# Shaping a nanobody against an Arthrobacter YlxR family protein

The target is a YlxR family protein from Arthrobacter: MRTCVGCRKRDDQAVLLRLVRDNPDGSNAVVIDDRRRLSGRGAWLHPTPACLEQALKRGAFNRAFRGQVDSREVEDRLHTLKEASLRSHPKETVPPESGSEN

The starting nanobody is: DVQLQESGGGLVQAGGSLRLSCAASGSISRFYMMGWWRQAPGKEREFVARILNNGNTLLADSVKGRFTISIDSAENTLALQMNRLKPEDTAVYYCFAYGDGQYWGQGTQVTVSS

Backbone model:
Amino acid sequence: MRTCVGCRKRDDQAVLLRLVRDNPDGSNAVVIDDRRRLSGRGAWLHPTPACLEQALKRGAFNRAFRGQVDSREVEDRLHTLKEASLRSHPKETVPPESGSEN
Amino acid sequence: DVQLQESGGGLVQAGGSLRLSCAASGSISRFYMMGWWRQAPGKEREFVARILNNGNTLLADSVKGRFTISIDSAENTLALQMNRLKPEDTAVYYCFAYGDGQYWGQGTQVTVSS
């Protein structure tokens, strides 16, 4: 179990994005470790635009990686989903279903 | 509202194969991640596999080499191919998706007999 840095809720790390500061040339870039192969400190984020927006608002990446970091890769990945969602339908929250913890 | 519906579960002998499908009521291009959880009686739910919209996959260690996860965009379905099934694979299998929100299916029973 890991905590999403956006919404602060715990979830299984397998369904969270693992974000790492893996920059051998000294850059401040945060990258997405889709295959769980990168070494280093990880931060965890639900793969949703809402959790990304919360993390940015709170400065959560800078806090998690103990310094100012560049989150453009994460923003670009989830910004594409946000653009597709905005074209499709007005958003609604998922209906409550039995067996979910809320 | 997004609806996810699993199919393809059933009873199979050990060593056999099953293919699970998950149909979505909307376009699956709206999801960043889709995948499968399972839960056996008396156990906590267990991650099985997930696939990202860029094709990257992650499988639990217990199923690597036996299970394959895929998306058929033309059919608008998620699939889980389960080979070399073992009795410990017996569980209810749940489809899940992450996009604007979090979505889960109702589950399909998979039973593997010795």

Every structure and change in binding described here is a computational prediction, not an experimental observation.

## The three binding loops

Q: What happens when the nanobody has histidine in place of Arg30 and glutamate in place of Tyr98?

A: This mutant underperforms in silico, so the starting design remains the parent, the best design so far. Arg30 only grazes target Leu81, but Tyr98 hydrogen-bonds to target Asp11 and rests on its Val15, His46 and Pro47. The mutant cannot be placed reliably, though a glutamate near Asp11 would plausibly be repelled.

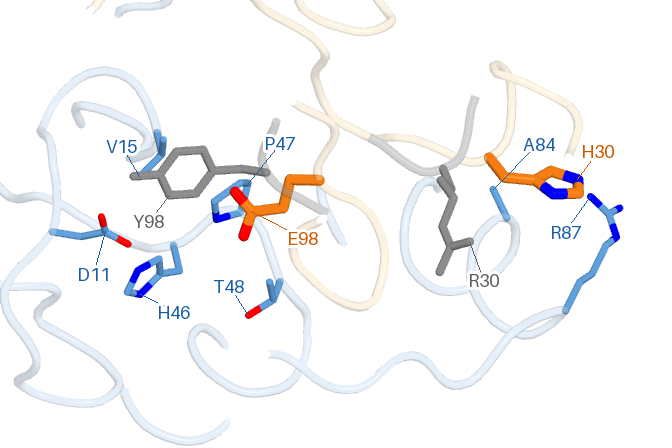
Glutamate in place of Tyr98 and histidine in place of Arg30, with old side chains gray, new ones orange and target residues, including Asp11 and His46, blue. Throughout, dashed lines are the polar contacts of just the one model drawn; the text goes by what most predictions agree on, which may be fewer bonds.

Q: How does CDR2 respond to lysine in place of Leu52 and tyrosine in place of Asn56?

A: The pair is predicted to be deleterious. In the parent, both residues lie against target Asp34, and Asn56 hydrogen-bonds to it and to neighboring Arg35. No dependable complex emerges, but losing the small amide may cost more than a lysine gains near the acid.

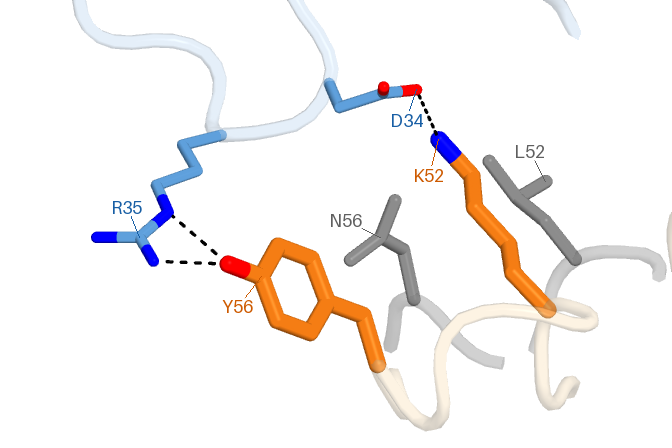
Tyrosine in place of Asn56 and lysine in place of Leu52, with target Asp34 and Arg35.

Q: What about asparagine in place of Leu52, phenylalanine in place of Gly99 and arginine in place of Gln102?

A: By the model, this mutant is far more likely to bind, and it becomes the parent. Where Gln102 only brushes target His46, Arg102 forms a salt bridge with target Asp11. Asn52 hydrogen-bonds to target Asp34, while Phe99 just reaches target Ser85. The charge pair is an appealing explanation, but the binder also shifts, and no substitution can take sole credit.

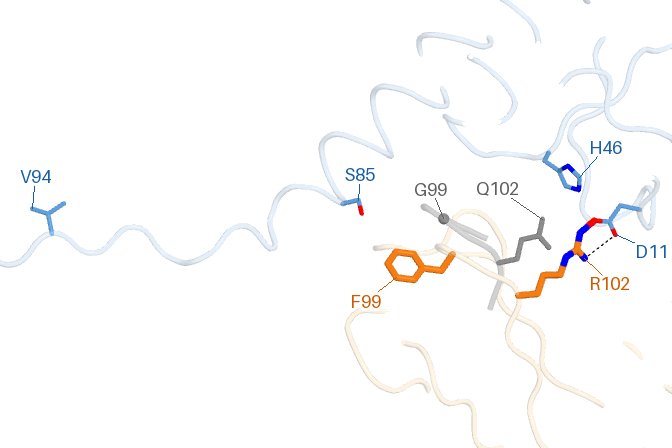
Arginine in place of Gln102 and phenylalanine in place of Gly99, with target Asp11, His46 and Ser85.

## CDR1 and the target's Pro47 patch

Q: What comes of serine in place of Tyr32, histidine in place of Arg50 and phenylalanine in place of Leu58?

A: The combination is computed to be highly unfavorable. The parent's Tyr32 covers target Pro47, Thr48, Pro49 and Leu81, Arg50 hydrogen-bonds to the target backbone at Ala14 and Asp34, and Leu58 leans on target Arg36. With the mutant's position uncertain, damage at any of these sites could be responsible.

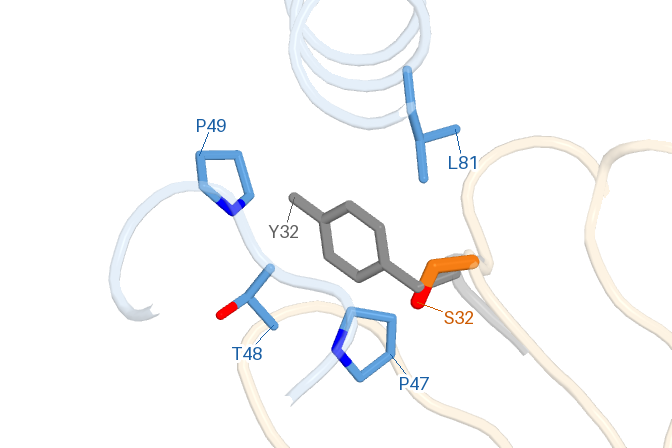
Serine in place of Tyr32, overlaid on the parent's pose, with target Pro47, Thr48, Pro49 and Leu81.

Q: And valine in place of Tyr32, with phenylalanine in place of Leu58?

A: Affinity is expected to drop sharply, even with Arg50 intact. There is no trustworthy structure to inspect. Valine may be too short to span target Pro47 and Leu81 as a ring does, but both failing Tyr32 mutants also carry Phe58, which could fit poorly beside target Arg36.

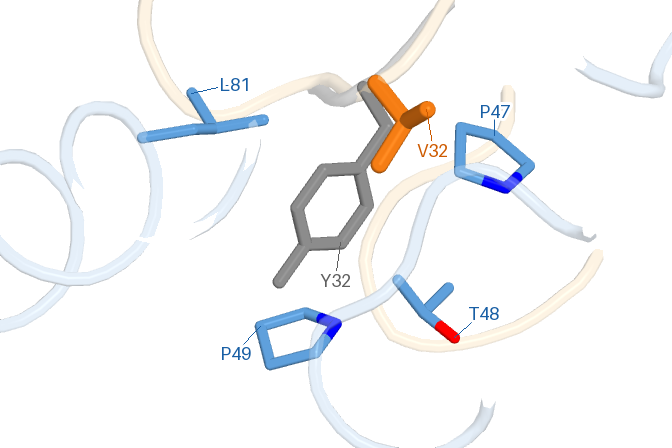
Valine in place of Tyr32, overlaid on the parent's pose, with target Pro47, Thr48, Pro49 and Leu81.

## Around the target's Val15 and Asp34

Q: How does the binder fare with phenylalanine in place of Asn54 and arginine in place of Phe96?

A: It underperforms badly in silico, without a clear binding orientation. Phenylalanine cannot supply the hydrogen bond that Asn54 gives target Asp34. Arginine brings a charge to the spot where Phe96 meets the target's nonpolar Val15, so both substitutions look chemically mismatched.

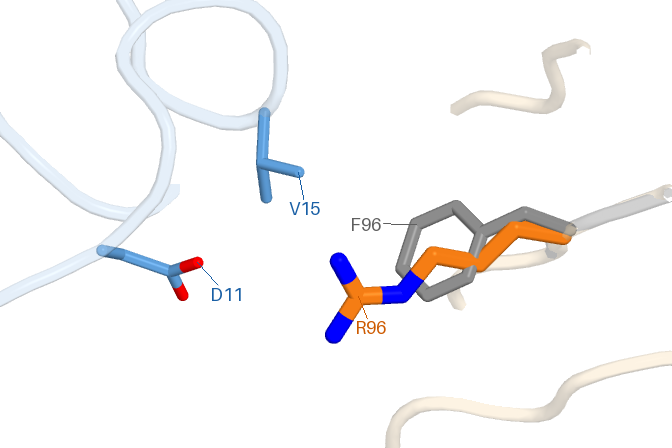
Arginine in place of Phe96, overlaid on the parent's pose, with target Asp11 and Val15.

Q: What is the effect of threonine in place of Leu58 and lysine in place of Phe96?

A: It is predicted to be strongly deleterious. The model cannot settle on a complex, so the clues come from the parent. Threonine offers less nonpolar surface to target Arg36, and lysine would probably pay to shed water beside target Val15.

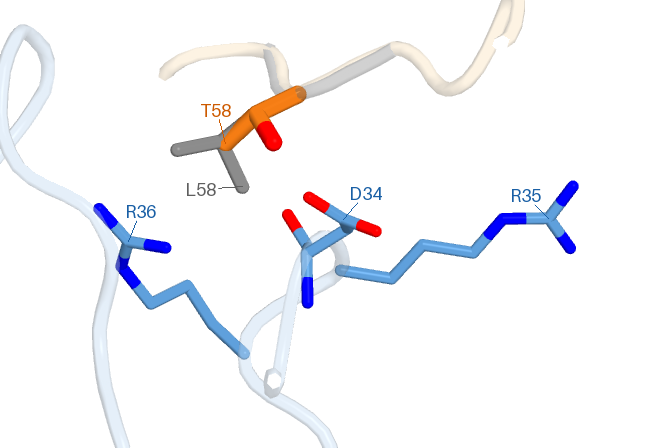
Threonine in place of Leu58, overlaid on the parent's pose, with target Asp34, Arg35 and Arg36.

Q: What if CDR2 has asparagine in place of Arg50 and glutamine in place of Asn53?

A: The model finds binding much less likely and leaves the geometry unresolved. Removing Arg50 might relieve repulsion from nearby target Arg36, but asparagine is probably too short to keep its bonds to the target backbone. Asn53 touches target Leu81, so lengthening it may matter too.

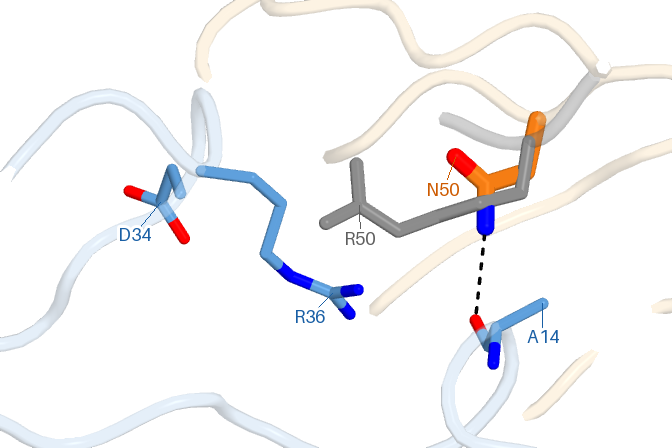
Asparagine in place of Arg50, with target Ala14, Asp34 and Arg36.

Q: How about tyrosine in place of Asn54, arginine in place of Leu58 and leucine in place of Phe96?

A: These substitutions are expected to reduce affinity greatly, and no reliable arrangement is found. Tyrosine may be too bulky to reproduce the bond to target Asp34, and Arg58 would face another positive charge in target Arg36. Leucine remains hydrophobic for target Val15, but its own effect is hidden.

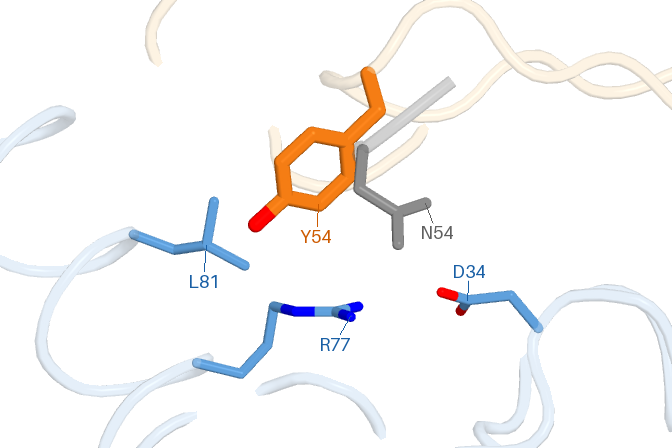
Tyrosine in place of Asn54, with target Asp34, Arg77 and Leu81.

Q: What follows from serine in place of Asn56 and lysine in place of Tyr98?

A: The computed result is very unfavorable, with no convincing fit. Serine may fall short of target Asp34 and Arg35, which Asn56 bridges. Lysine substitutes a flexible, charged chain for a ring that lies against target Val15, His46 and Thr48.

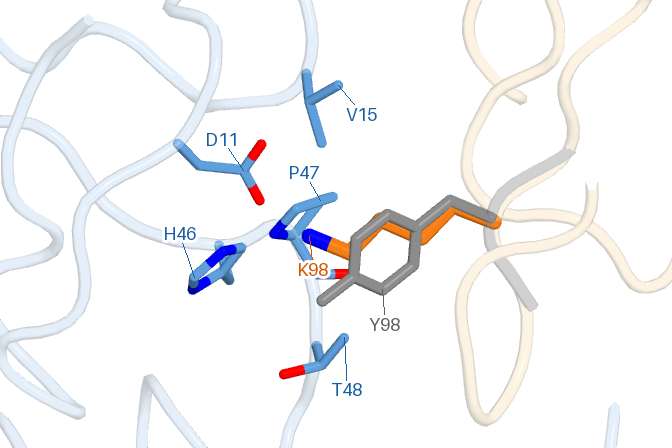
Lysine in place of Tyr98, overlaid on the parent's pose, with target Val15, His46 and Thr48.

## CDR2, CDR3 and the target's C-terminal stretch

Q: What happens with leucine in place of Asn52 and valine in place of Asp100?

A: This mutant outperforms the parent in silico, and both substitutions carry forward. Asp100 has no lasting partner, whereas Val100 nestles against target Ser85 and Pro90. The restored Leu52 trades a hydrogen bond for packing against target Asp34.

As the binder shifts, Tyr32 bonds to target Arg77 and Phe99 meets target Ala84 and Ser88, while some contacts lapse, including Arg50's bond to target Ala14. A better nonpolar fit along the target helix may explain the gain, though neither substitution is tested alone.

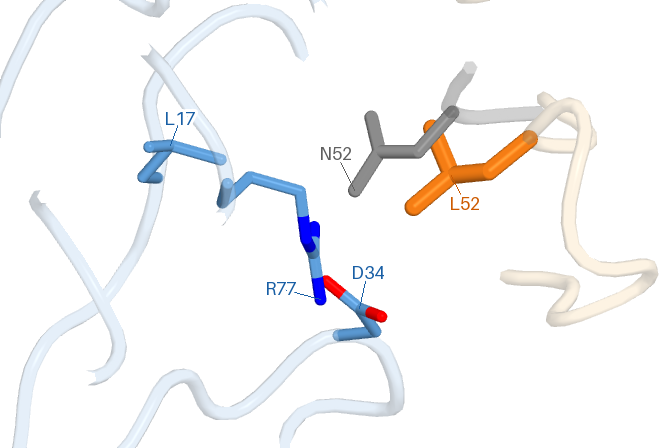
Leucine in place of Asn52, with target Leu17, Asp34 and Arg77.

Q: What do isoleucine in place of Leu58 and leucine in place of Tyr98 do?

A: They are predicted to be deleterious. Local contacts hardly explain why: Ile58 still meets target Arg36, and Leu98 keeps target Pro47 while adding Thr48. The cost may lie in an overall shift, which separates Tyr32's hydroxyl, Phe99 and Tyr103 from target Arg77, Pro90 and Lys91, respectively.

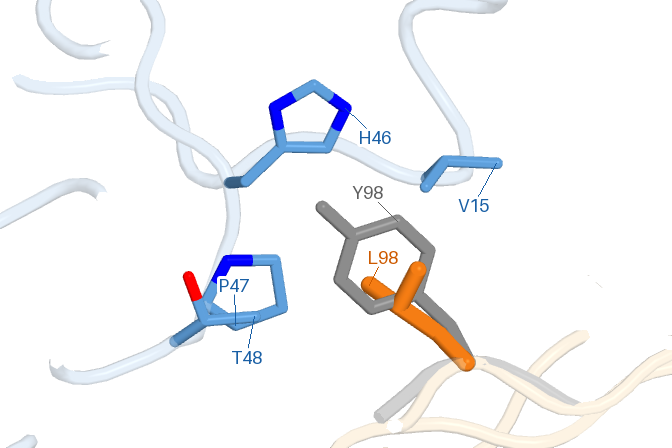
Leucine in place of Tyr98, with the parent overlaid on the new pose beside target Pro47 and Thr48.

Q: How does CDR3 take tyrosine in place of Arg102 and tryptophan in place of Tyr103?

A: A large loss of affinity is expected. Tyr102 rests on target Val15, giving up the salt bridge to target Asp11 and a backbone pairing with target Thr93. Trp103 meets target His89 instead of Lys91 and Glu92. Elsewhere, the binder's framework Trp37 loses its hydrogen bond to target Asp12, suggesting that the disturbance spreads.

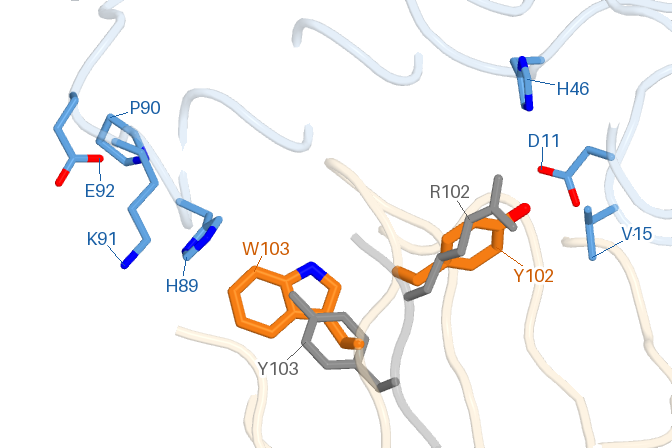
Tyrosine in place of Arg102 and tryptophan in place of Tyr103, with target Asp11, Val15, His89 and Lys91.

Q: And asparagine in place of Gly101, with isoleucine in place of Arg102?

A: This mutant is much less likely to bind, by the model. Neither new residue holds a steady contact, so the links to target Asp11 and Thr93 vanish. The binder moves, and Trp37 again loses its bond to target Asp12. Isoleucine has no polar group for Asp11, and losing glycine's flexibility may add to the cost.

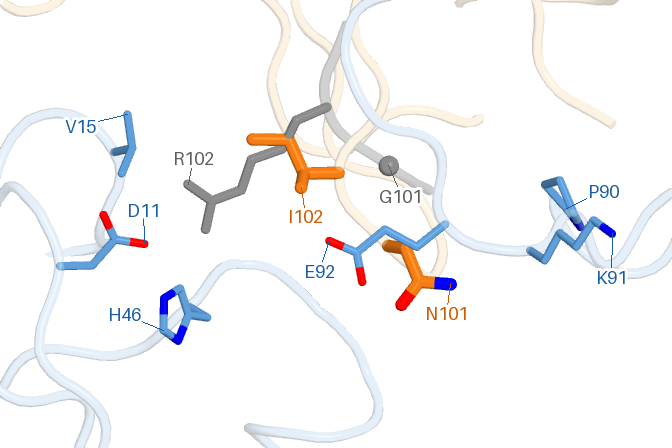
Isoleucine in place of Arg102 and asparagine in place of Gly101, with target Asp11, Val15 and Glu92.

Q: What results from glycine in place of Asn54 and tryptophan in place of Phe96?

A: The pair is computed to be strongly unfavorable. Gly54 gives up the hydrogen bond to target Asp34. Trp96 still covers target Val15, but the binder shifts, and Trp37 loses both that valine and its bond to target Asp12. Perhaps the larger ring crowds its framework neighbor.

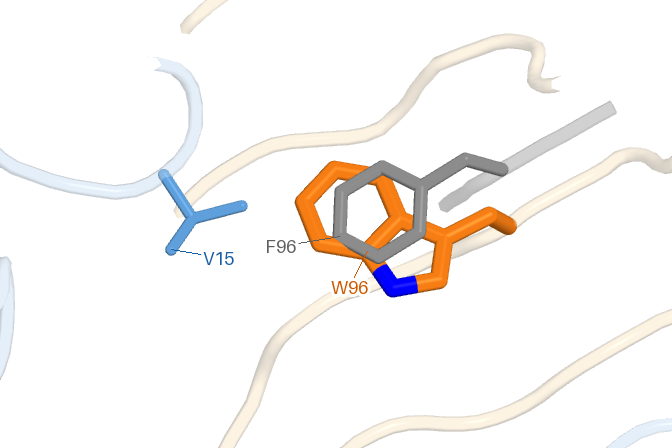
Tryptophan in place of Phe96, with target Val15.

Q: What about phenylalanine in place of both Leu52 and Tyr103?

A: In silico, the mutant underperforms by a wide margin. The contacts do not readily explain it, since Phe52 touches target Leu17 and Asp34, and Phe103 lies along target Pro90, Lys91 and Glu92. Possible clues are the loss of Trp37's bond to target Asp12 and of Asn56's packing against target Arg35.

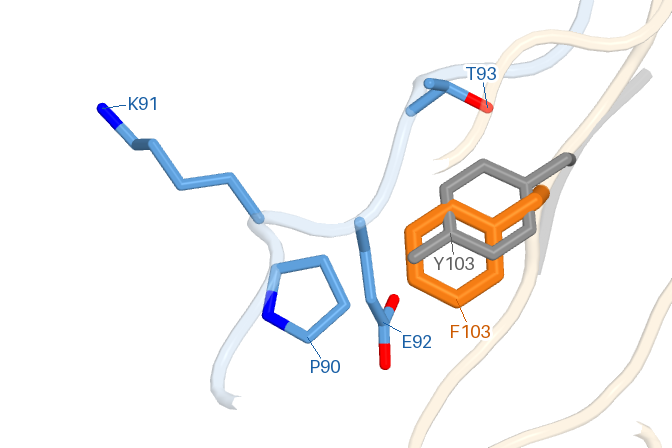
Phenylalanine in place of Tyr103, with target Pro90, Lys91, Glu92 and Thr93.

Q: How does the binder respond to glutamine in place of Tyr98 and leucine in place of Val100?

A: The change is predicted to be beneficial, making this mutant the parent. Gln98 only skims target Val15 and Pro47, and Leu100 keeps target Ser85 but loses Pro90, so their own contacts do not explain the gain. Arg102 now also lies against target Val15, possibly because removing the ring at 98 gives it room.

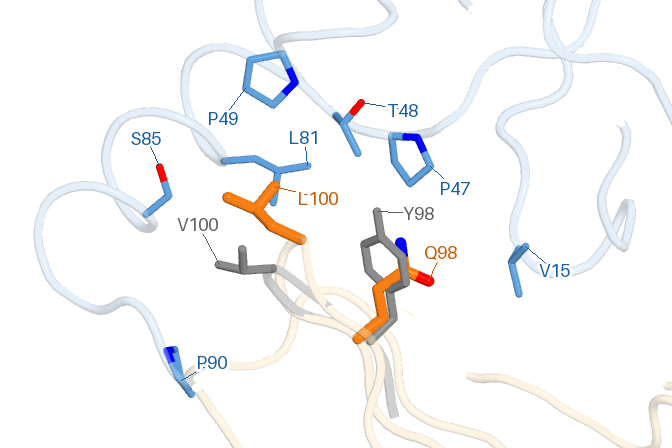
Leucine in place of Val100 and glutamine in place of Tyr98, with target Val15, Pro47, Ser85 and Pro90.

Q: What comes of tyrosine in place of Phe99 and glutamine in place of Arg102?

A: The pair is predicted to be roughly neutral, and the parent stays. Tyr99 lets go of target Ala84 and Ser85, while Gln98 settles onto target Pro47. Gln102 hydrogen-bonds to target Asp11 and preserves the backbone pairing with target Thr93, suggesting that a neutral donor can stand in for the salt bridge here.

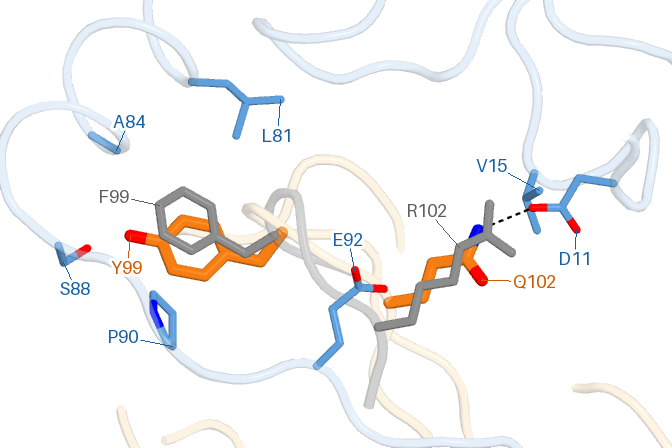
Glutamine in place of Arg102 and tyrosine in place of Phe99, with target Asp11, Val15 and Ala84.

## The whole interface

The best design has glutamine in place of Tyr98, phenylalanine in place of Gly99, leucine in place of Asp100 and arginine in place of Gln102, all in CDR3. By the model, it is far more likely to bind than the starting nanobody, and its interface is predicted with confidence.

Its sequence is: DVQLQESGGGLVQAGGSLRLSCAASGSISRFYMMGWWRQAPGKEREFVARILNNGNTLLADSVKGRFTISIDSAENTLALQMNRLKPEDTAVYYCFAQFLGRYWGQGTQVTVSS

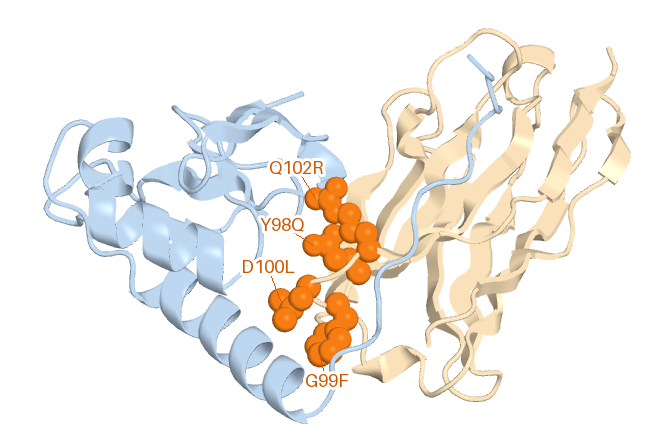
The final complex, with the target pale blue, the binder pale orange and side chains that differ from the start as orange spheres.

Because every mutant combines substitutions, preferences at single positions are inferences. In CDR3, the predictions favor a long hydrogen-bond donor at 102, arginine or glutamine, facing target Asp11. They also favor nonpolar residues at 99 and 100 near target Ala84 and Ser85, although tyrosine at 99 appears tolerated. Position 98 does not need a ring: glutamine serves, whereas glutamate, lysine and leucine appear only in losing mutants. The binder's Tyr103 and Trp104 hold the target stretch from Pro90 to Pro96.

Elsewhere, the predictions favor the original chemistry. Phe96 and Trp37 cover target Val15, with Trp37 also bonding to target Asp12, and Tyr32 spans target Pro47 and Leu81. In CDR2, the small amides Asn54 and Asn56 bond to target Asp34, Arg50 reaches its backbone, and Leu58 lies against target Arg36. Either leucine or asparagine seems workable at 52.

The substitutions to avoid, on these predictions, are a positive charge or larger ring at 96, a charge at 98, aromatic bulk in CDR2, shorter side chains at 32 or 50, and tyrosine or isoleucine at 102.